# Editing an antibody Fv against a Sulfobacillus DUF2442 domain-containing protein

Target sequence: MHPPTRRIQRVFPIYPTYLLLEFDTGEYRIADFSAEVERGGKLFEPLKQWAFFRQVQVDEDQISIVWPNGLDVDPGVLYVESKPITIRQLMES

Starting Fv, with heavy (H:) and light (L:) chains each numbered sequentially and target residues left unprefixed: VH: QVQLVQSGAEVKKPGASVKVSCKASGYTLIFAIMHWVRQAPGQRPEWMGWINVKRGITKYSQKFQDRVNLTRDTSASTVFMELINLRFEDTAIYYCIRFNPNVPWGQGTLVTVSS VL: EIVLTQSPLSLPVTLGQPASISCRSSQDVVSIGGNSQLNWFQQRPGQSPRRLIYKASNRASGVPDRFSGSGSGTDFTLRISRVEAEDIGVYYCMQDLRYPLTFGQGTRLEIK

Here is the predicted structure of the unmutated complex.
Amino acid sequence: MHPPTRRIQRVFPIYPTYLLLEFDTGEYRIADFSAEVERGGKLFEPLKQWAFFRQVQVDEDQISIVWPNGLDVDPGVLYVESKPITIRQLMES
Amino acid sequence: QVQLVQSGAEVKKPGASVKVSCKASGYTLIFAIMHWVRQAPGQRPEWMGWINVKRGITKYSQKFQDRVNLTRDTSASTVFMELINLRFEDTAIYYCIRFNPNVPWGQGTLVTVSS
Amino acid sequence: EIVLTQSPLSLPVTLGQPASISCRSSQDVVSIGGNSQLNWFQQRPGQSPRRLIYKASNRASGVPDRFSGSGSGTDFTLRISRVEAEDIGVYYCMQDLRYPLTFGQGTRLEIK
Repeated sequence: MHPPTRRIQRVFPIYPTYLLLEFDTGEYRIADFSAEVERGGKLFEPLKQWAFFRQVQVDEDQISIVWPNGLDVDPGVLYVESKPITIRQLMES
Repeated sequence: QVQLVQSGAEVKKPGASVKVSCKASGYTLIFAIMHWVRQAPGQRPEWMGWINVKRGITKYSQKFQDRVNLTRDTSASTVFMELINLRFEDTAIYYCIRFNPNVPWGQGTLVTVSS
Repeated sequence: EIVLTQSPLSLPVTLGQPASISCRSSQDVVSIGGNSQLNWFQQRPGQSPRRLIYKASNRASGVPDRFSGSGSGTDFTLRISRVEAEDIGVYYCMQDLRYPLTFGQGTRLEIK
């Protein structure tokens, strides 16, 4: 179940529309934004461009992620929409 | 700039129901978890539950789970809180909240339950 | 359920003087990352609450630097270094570590 206290520690954009998320628990999860980019309409259109997509940041005041056009995503949504990543995947750098 | 604008005050009789709307202006709600909190006169705020707007999934406080229903209309950028079988103690100001910083709470909706 | 207990419940102060408000939680509110999930809200008369402090000590955007938060674990303090007339209102602590989200009783700040 979705806990209220999950917060994003770090975000790492992965080409073309994935995010690797580090939660404040140390858990890593991957989120796939391809559906939102395809169906999200005008607000999501800039996310089709990797140069824009990769500009995502964690807002330290708010512990969420944000893009330069003001699009942001609550951590609870990120948790629900992401999948856990295995230890082997994390070690393959 | 996101603002949360709620529907107007309501006066209800015990046993009735109320449905409060909360509309986000200037932004889409698709990536939001929307919370509802009420505050009875002279009392501390009380969390009622949340809705994941994208999925329509809800979580309710155990106190309210048999009487509260949270819904949304994503095309209208609006979420709704319905409370049924109203009691005198349900008299309160009801707030919709996105706990993302820099998004003010909704302005509140006074629901008065009186006979 | 995590119970938050504030003191004092009523706090009369003179303009320009400091003020301190205490919040004690019945359980530790520290996440695995070491951050205390403790927030402070200000509710001015006739307005909805606004967040002042998150994660015990971080000021929210637009909050004057005369407001500061401190503490960890179960004991937390909100300080106002110099009280101004606009600071009149009720202050609440709130924890967001566990469901249900819970608030303190509130501390009414008044200018005497």

All structures and outcomes here were predicted by a model, and none was verified by experiment.

## Mutant 1

Tyrosine in place of L:Arg59, threonine in place of L:Tyr99 and isoleucine in place of L:Leu101 ranked lower than the parent sequence, here the starting design. L:Tyr99 had hydrogen-bonded to the His2 backbone and rested against Pro3 and Pro4, L:Leu101 had met Pro4, and L:Arg59 had grazed Asp61. None of the replacements kept a stable contact.

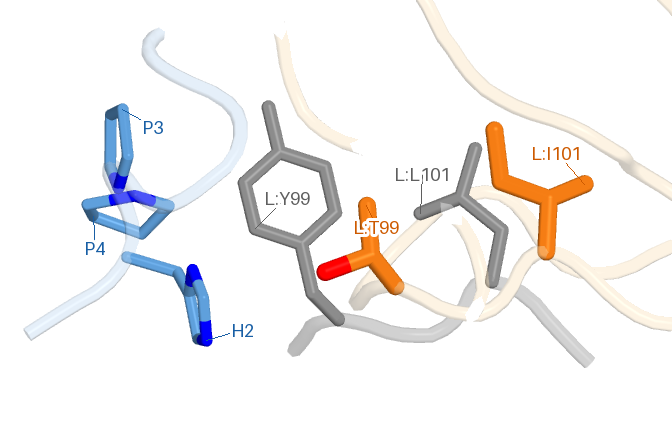
Threonine replacing L:Tyr99 and isoleucine replacing L:Leu101 near His2, Pro3 and Pro4, with old side chains gray, new ones orange and target residues blue. Dashes in these pictures mark polar contacts in a single prediction; some don't hold up in repeat predictions, and the text doesn't count them.

## Mutant 2

Valine in place of H:Asn102, valine in place of L:Ile32 and leucine in place of L:Gly33 ranked far lower. The model could not place this Fv reliably. Of the original residues, only L:Gly33 had brushed the target, at Asp24, so the contacts explained little.

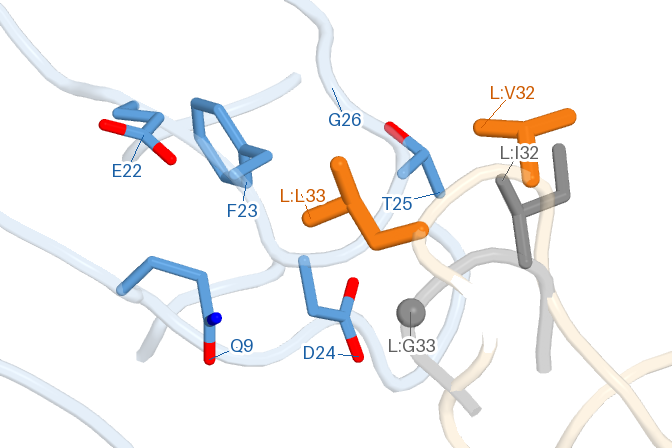
Leucine replacing L:Gly33 and valine replacing L:Ile32 near Asp24 and Thr25.

## Mutant 3

Alanine in place of L:Leu97, in CDR-L3, ranked higher and was carried forward. Leucine had leaned on Thr5, whereas alanine only skimmed Met1 through Pro4. L:Tyr99 lost its His2 bond, but L:Ser31 reached Pro3, L:Ile32 reached His2 and L:Lys55 hydrogen-bonded to Gln62. The smaller side chain probably let the light chain settle differently against the target's N-terminus.

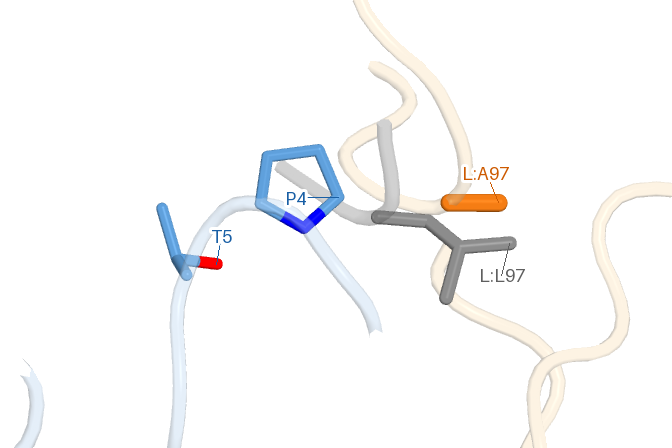
Alanine replacing L:Leu97 beside Pro4 and Thr5.

## Mutant 4

With aspartate in place of H:Asn52, in CDR-H2, the design ranked lower. Both residues only grazed the helix at Val77 and Val80, while H:Asn100 lost its hydrogen bond to Asp72. A negative charge may have been unwelcome beside these valines and the nearby Glu81.

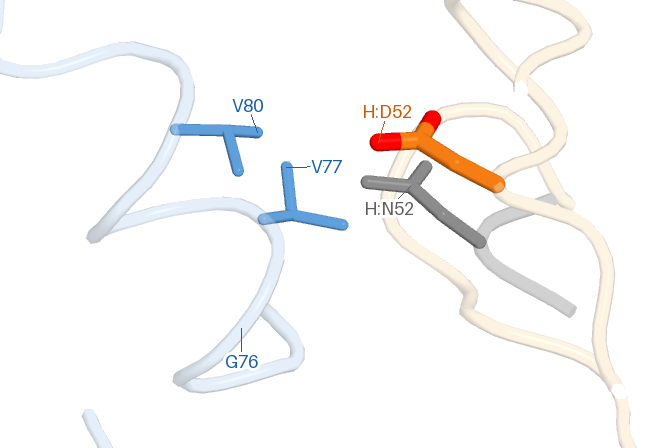
Aspartate replacing H:Asn52 near Gly76, Val77 and Val80.

## Mutant 5

Lysine in place of L:Tyr99 ranked far lower, leaving no trustworthy docked arrangement. The tyrosine had lain against Pro4. Aromatic rings stack well on proline, and a flexible, charged chain was probably a poor substitute.

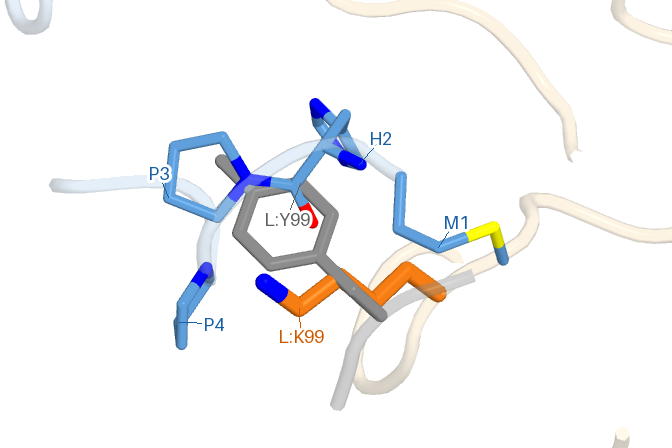
Lysine replacing L:Tyr99 near Met1 through Pro4.

## Mutant 6

Arginine in place of H:Lys54 and threonine in place of L:Ala60 ranked about level with the parent sequence, which was retained. Arginine preserved lysine's salt bridges to Glu36 and Glu81 but approached the similarly charged Arg39. Threonine, like alanine, hardly reached Asp61.

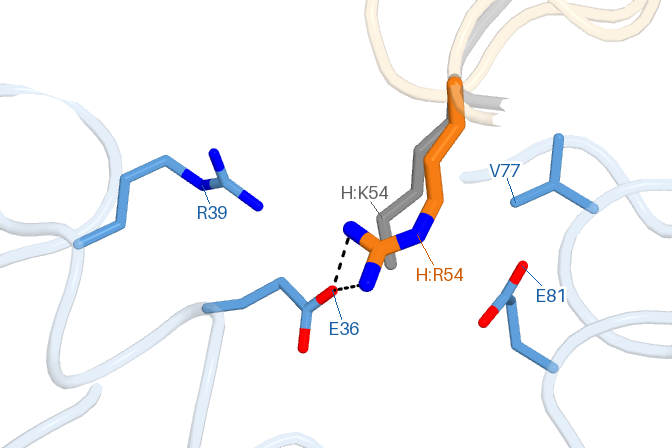
Arginine replacing H:Lys54 among Glu36, Arg39, Val77 and Glu81.

## Mutant 7

Glutamine in place of L:Asp96, in CDR-L3, ranked far lower. Aspartate had sat against Thr5 and hydrogen-bonded to it, while glutamine merely brushed Pro4, Thr5 and Arg7. A short, acidic side chain seemed better suited to this spot beside Arg7, its salt-bridge partner in the starting design.

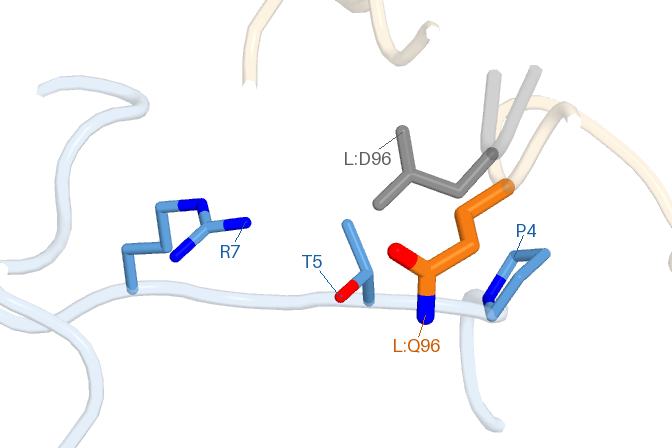
Glutamine replacing L:Asp96 near Pro4, Thr5 and Arg7.

## Mutant 8

The pairing of arginine in place of H:Ala32 and arginine in place of L:Tyr54 ranked lower. H:Arg32 formed salt bridges with Asp72 and Asp74, where alanine had scarcely made contact. However, the framework residue L:Tyr54 had lain against Arg7 and Asp61, and its replacement met Ile63 instead. H:Asn100 also lost its Asp72 bond. The new salt bridges apparently did not offset the losses.

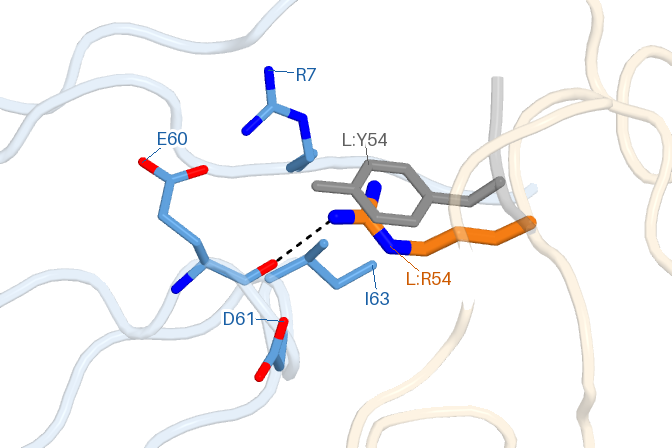
Arginine replacing L:Tyr54 near Arg7, Asp61 and Ile63.

## Mutant 9

Phenylalanine in place of H:Arg98 and aspartate in place of L:Tyr54 ranked far lower. No dependable complex emerged. The edits removed CDR-H3's salt bridges to Asp72 and Asp74 and put an acid where a ring had met Asp61. Either could have been responsible.

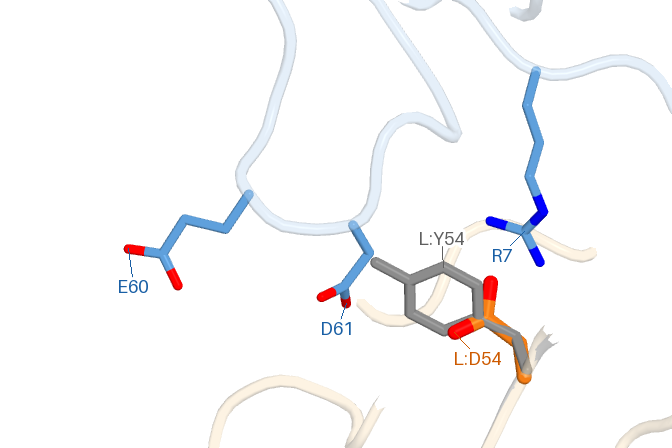
Aspartate replacing L:Tyr54 near Arg7, Glu60 and Asp61, with the mutant overlaid on the earlier design's pose.

## Mutant 10

Arginine in place of H:Ile30, valine in place of H:Ala32 and proline in place of H:Arg55 ranked far lower. H:Arg30 met Phe44 more fully than isoleucine had, and position 32 stayed marginal. Proline gave up H:Arg55's contact with Val80 and salt bridge to Glu81, and may also have distorted CDR-H2.

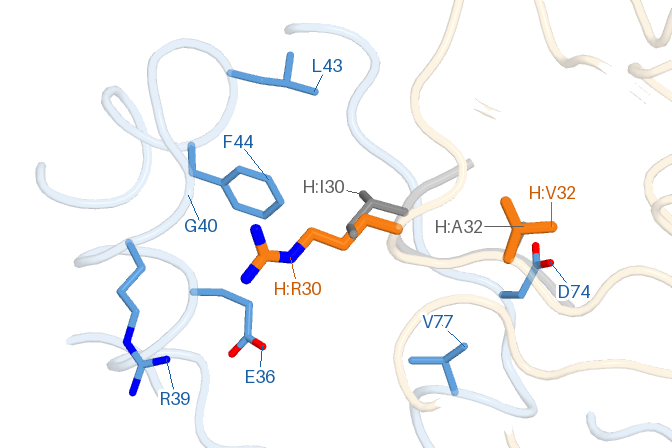
Arginine replacing H:Ile30 and valine replacing H:Ala32 near Phe44, Asp74 and Val77.

## Mutant 11

With aspartate in place of H:Asn52, aspartate in place of L:Ser61 and glutamate in place of L:Tyr99, the design ranked far lower and could not be docked with confidence. L:Ser61 had touched Glu60 and hydrogen-bonded to Asp61, so an acid there invited repulsion. The ring against Pro4 was also gone, and the H:Asn52 edit had already ranked lower alone.

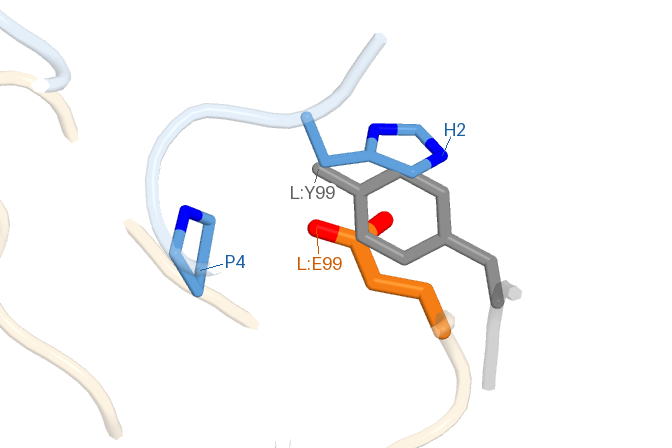
Glutamate replacing L:Tyr99 near His2 and Pro4.

## Mutant 12

Glycine in place of H:Arg55 and methionine in place of L:Gly33 ranked lower. Methionine lay against Asp24 and Thr25, which L:Gly33 had only grazed. Yet both H:Arg55's and H:Lys54's salt bridges to Glu81 disappeared, and a new hydrogen bond to it from H:Asn52 apparently did not compensate.

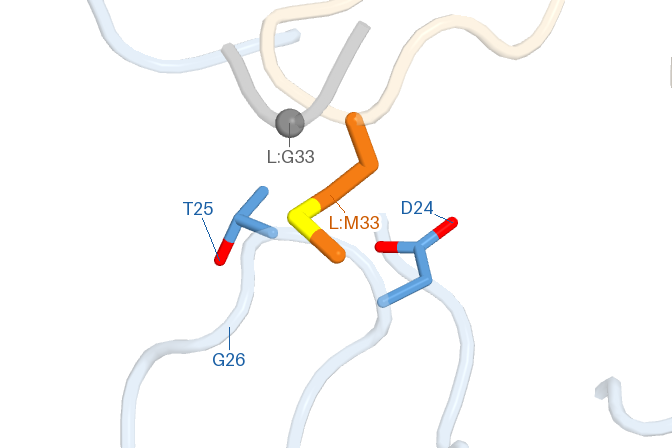
Methionine replacing L:Gly33 beside Asp24, Thr25 and Gly26.

## Mutant 13

Leucine in place of H:Phe31, threonine in place of H:Pro101 and glutamate in place of L:Arg98 ranked lower. The CDR-H1 phenylalanine had nestled among Phe33, Glu36, Phe44, Leu71 and Val73. Leucine kept only Phe44, Val73 and the backbone bond to Asp74, suggesting an underfilled pocket. Threonine also loosened proline's contacts with Asp61 and Ile63, while L:98 remained peripheral.

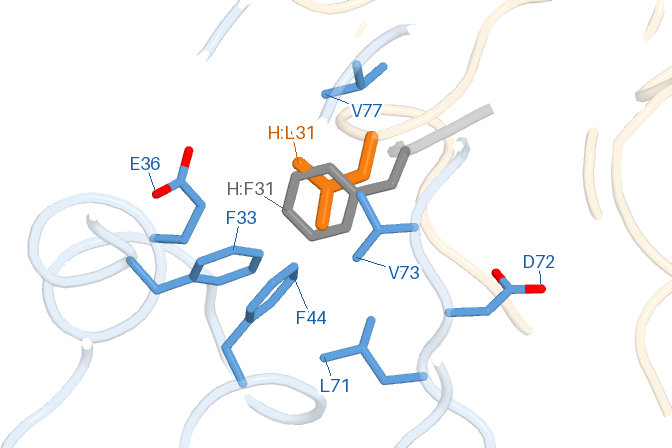
Leucine replacing H:Phe31 among Phe33, Glu36, Phe44, Leu71 and Val73.

## Mutant 14

Tyrosine in place of H:Lys54 and tyrosine in place of L:Arg98 ranked higher, becoming the parent sequence. H:Tyr54 traded lysine's salt bridges for a hydrogen bond to Glu36 and packing against Glu36, Val77 and Glu81, and H:Phe31 gained Val77. A ring with a polar tip plausibly suited this partly greasy, partly acidic surface. L:Tyr98 only brushed Pro4, though neither edit was tested alone.

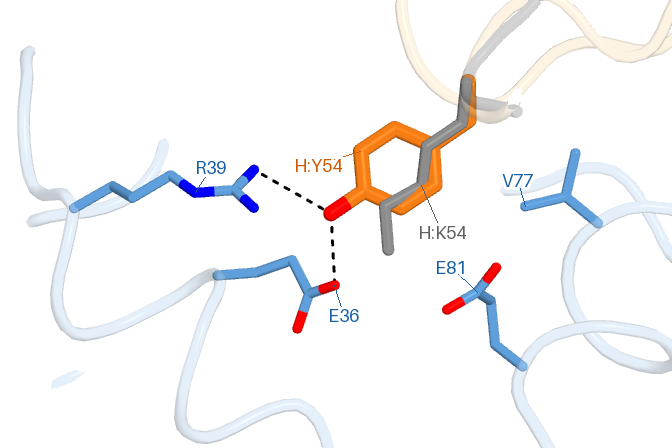
Tyrosine replacing H:Lys54 among Glu36, Arg39, Val77 and Glu81.

## Mutant 15

Asparagine in place of L:Asp96 and leucine in place of L:Ala97 ranked far lower. L:Asn96 bonded through its backbone to Thr5 and Arg7, replacing aspartate's contacts with Thr5, and leucine added backbone bonds to Thr5 where alanine had skimmed Pro4. These contacts did not explain the drop, but it agreed with the earlier preferences for aspartate and alanine here.

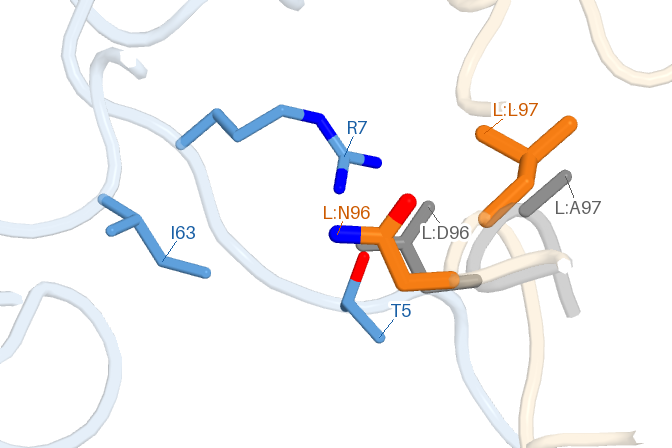
Asparagine replacing L:Asp96 and leucine replacing L:Ala97 near Thr5, Arg7 and Ile63, with the old binder overlaid on the new pose.

## Mutant 16

Arginine in place of H:Phe99, arginine in place of H:Asn100 and alanine in place of L:Ile32 ranked higher, and all were kept. The Fv shifted on the target. Where asparagine had made only glancing contacts, H:Arg100 formed salt bridges with Asp59, Asp61 and Asp72, hydrogen-bonded to Ser64 and lay against Ile63.

Phenylalanine had simply rested on Thr5, whereas H:Arg99 hydrogen-bonded to Thr5 and the Arg6 backbone and reached Ile63, despite nearing the positive Arg7. L:Ala32 settled against Asp24 and Thr25, closer than isoleucine had. Matching the acidic cluster probably helped, but the credit belonged to the set.

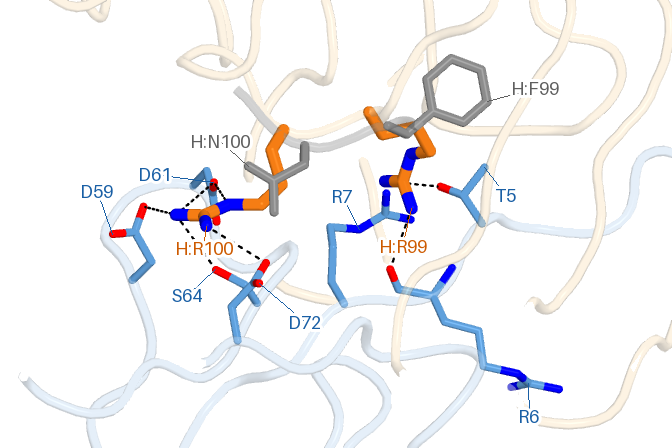
Arginines replacing H:Phe99 and H:Asn100 near Thr5, Arg6, Asp59, Asp61, Ser64 and Asp72.

## Mutant 17

Proline in place of L:Tyr99 ranked far lower. Tyrosine had covered Pro3, Pro4 and Thr5 and shared a backbone hydrogen bond with Pro3. Proline touched His2, Pro4 and Thr5 but lost that bond, and H:Arg99 lost its bond to Thr5. Lacking both an aromatic ring and a backbone NH probably made it a poor fit.

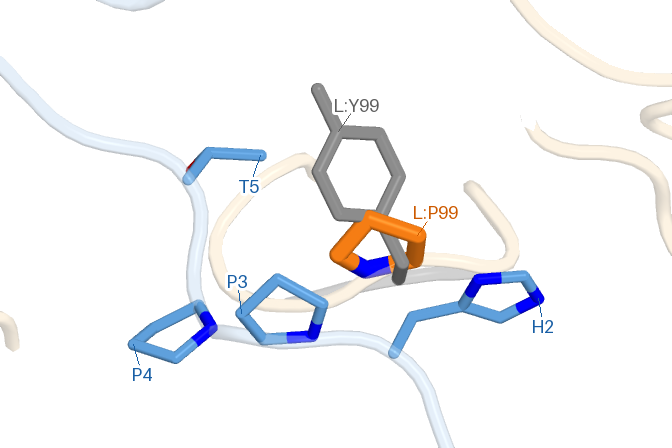
Proline replacing L:Tyr99 beside His2 through Thr5.

## Mutant 18

Lysine in place of H:Tyr54 and phenylalanine in place of H:Arg99 ranked lower. Lysine regained its salt bridges to Glu36 and Glu81 but gave up Val77. Phenylalanine only grazed Ile63, forfeiting the hydrogen bonds to Thr5 and Arg6. The result supported keeping tyrosine and arginine, without separating their contributions.

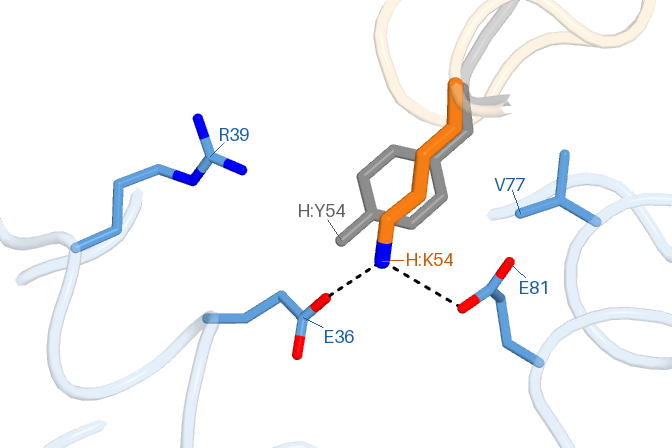
Lysine replacing H:Tyr54 among Glu36, Arg39, Val77 and Glu81.

## The best design and what the target wanted

Mutant 16 was the best design and ranked far higher than the start, with a confidently predicted interface. It carried H:Tyr54, H:Arg99, H:Arg100, L:Ala32, L:Ala97 and L:Tyr98.

Final sequence: VH: QVQLVQSGAEVKKPGASVKVSCKASGYTLIFAIMHWVRQAPGQRPEWMGWINVYRGITKYSQKFQDRVNLTRDTSASTVFMELINLRFEDTAIYYCIRRRPNVPWGQGTLVTVSS VL: EIVLTQSPLSLPVTLGQPASISCRSSQDVVSAGGNSQLNWFQQRPGQSPRRLIYKASNRASGVPDRFSGSGSGTDFTLRISRVEAEDIGVYYCMQDAYYPLTFGQGTRLEIK

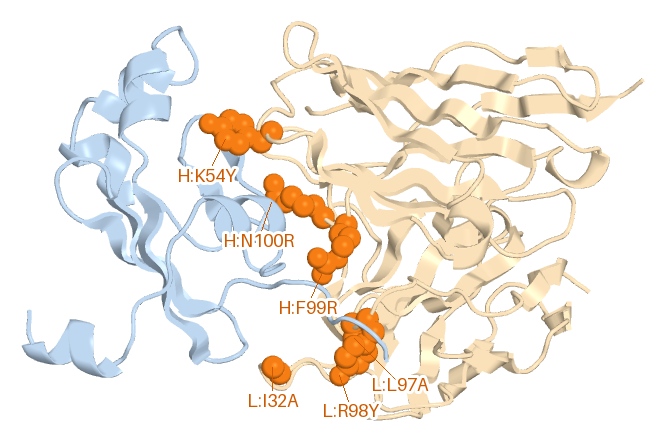
The final complex, with the target pale blue, the binder pale orange and side chains that differ from the start as orange spheres.

On the heavy chain, the predictions favored a large aromatic at H:31 in the pocket around Phe33 and Phe44, tyrosine at H:54 between Glu36 and Val77, and arginine at H:55 facing Glu81. In CDR-H3 they favored arginines at H:98 and H:100 for the aspartate cluster around Asp72, and at H:99 for hydrogen bonds to Thr5 and Arg6. Most of this evidence came from combined edits.

The clearest single-edit evidence lay in CDR-L3, along the target's N-terminus, where the predictions favored aspartate at L:96, a small residue at L:97 and tyrosine at L:99. More tentatively, they favored keeping L:Tyr54 against Asp61. They disfavored replacing these aromatic contacts with charged side chains, removing the arginines that paired with target acids, and adding acids at H:52 or, less certainly, near Glu60 and Asp61.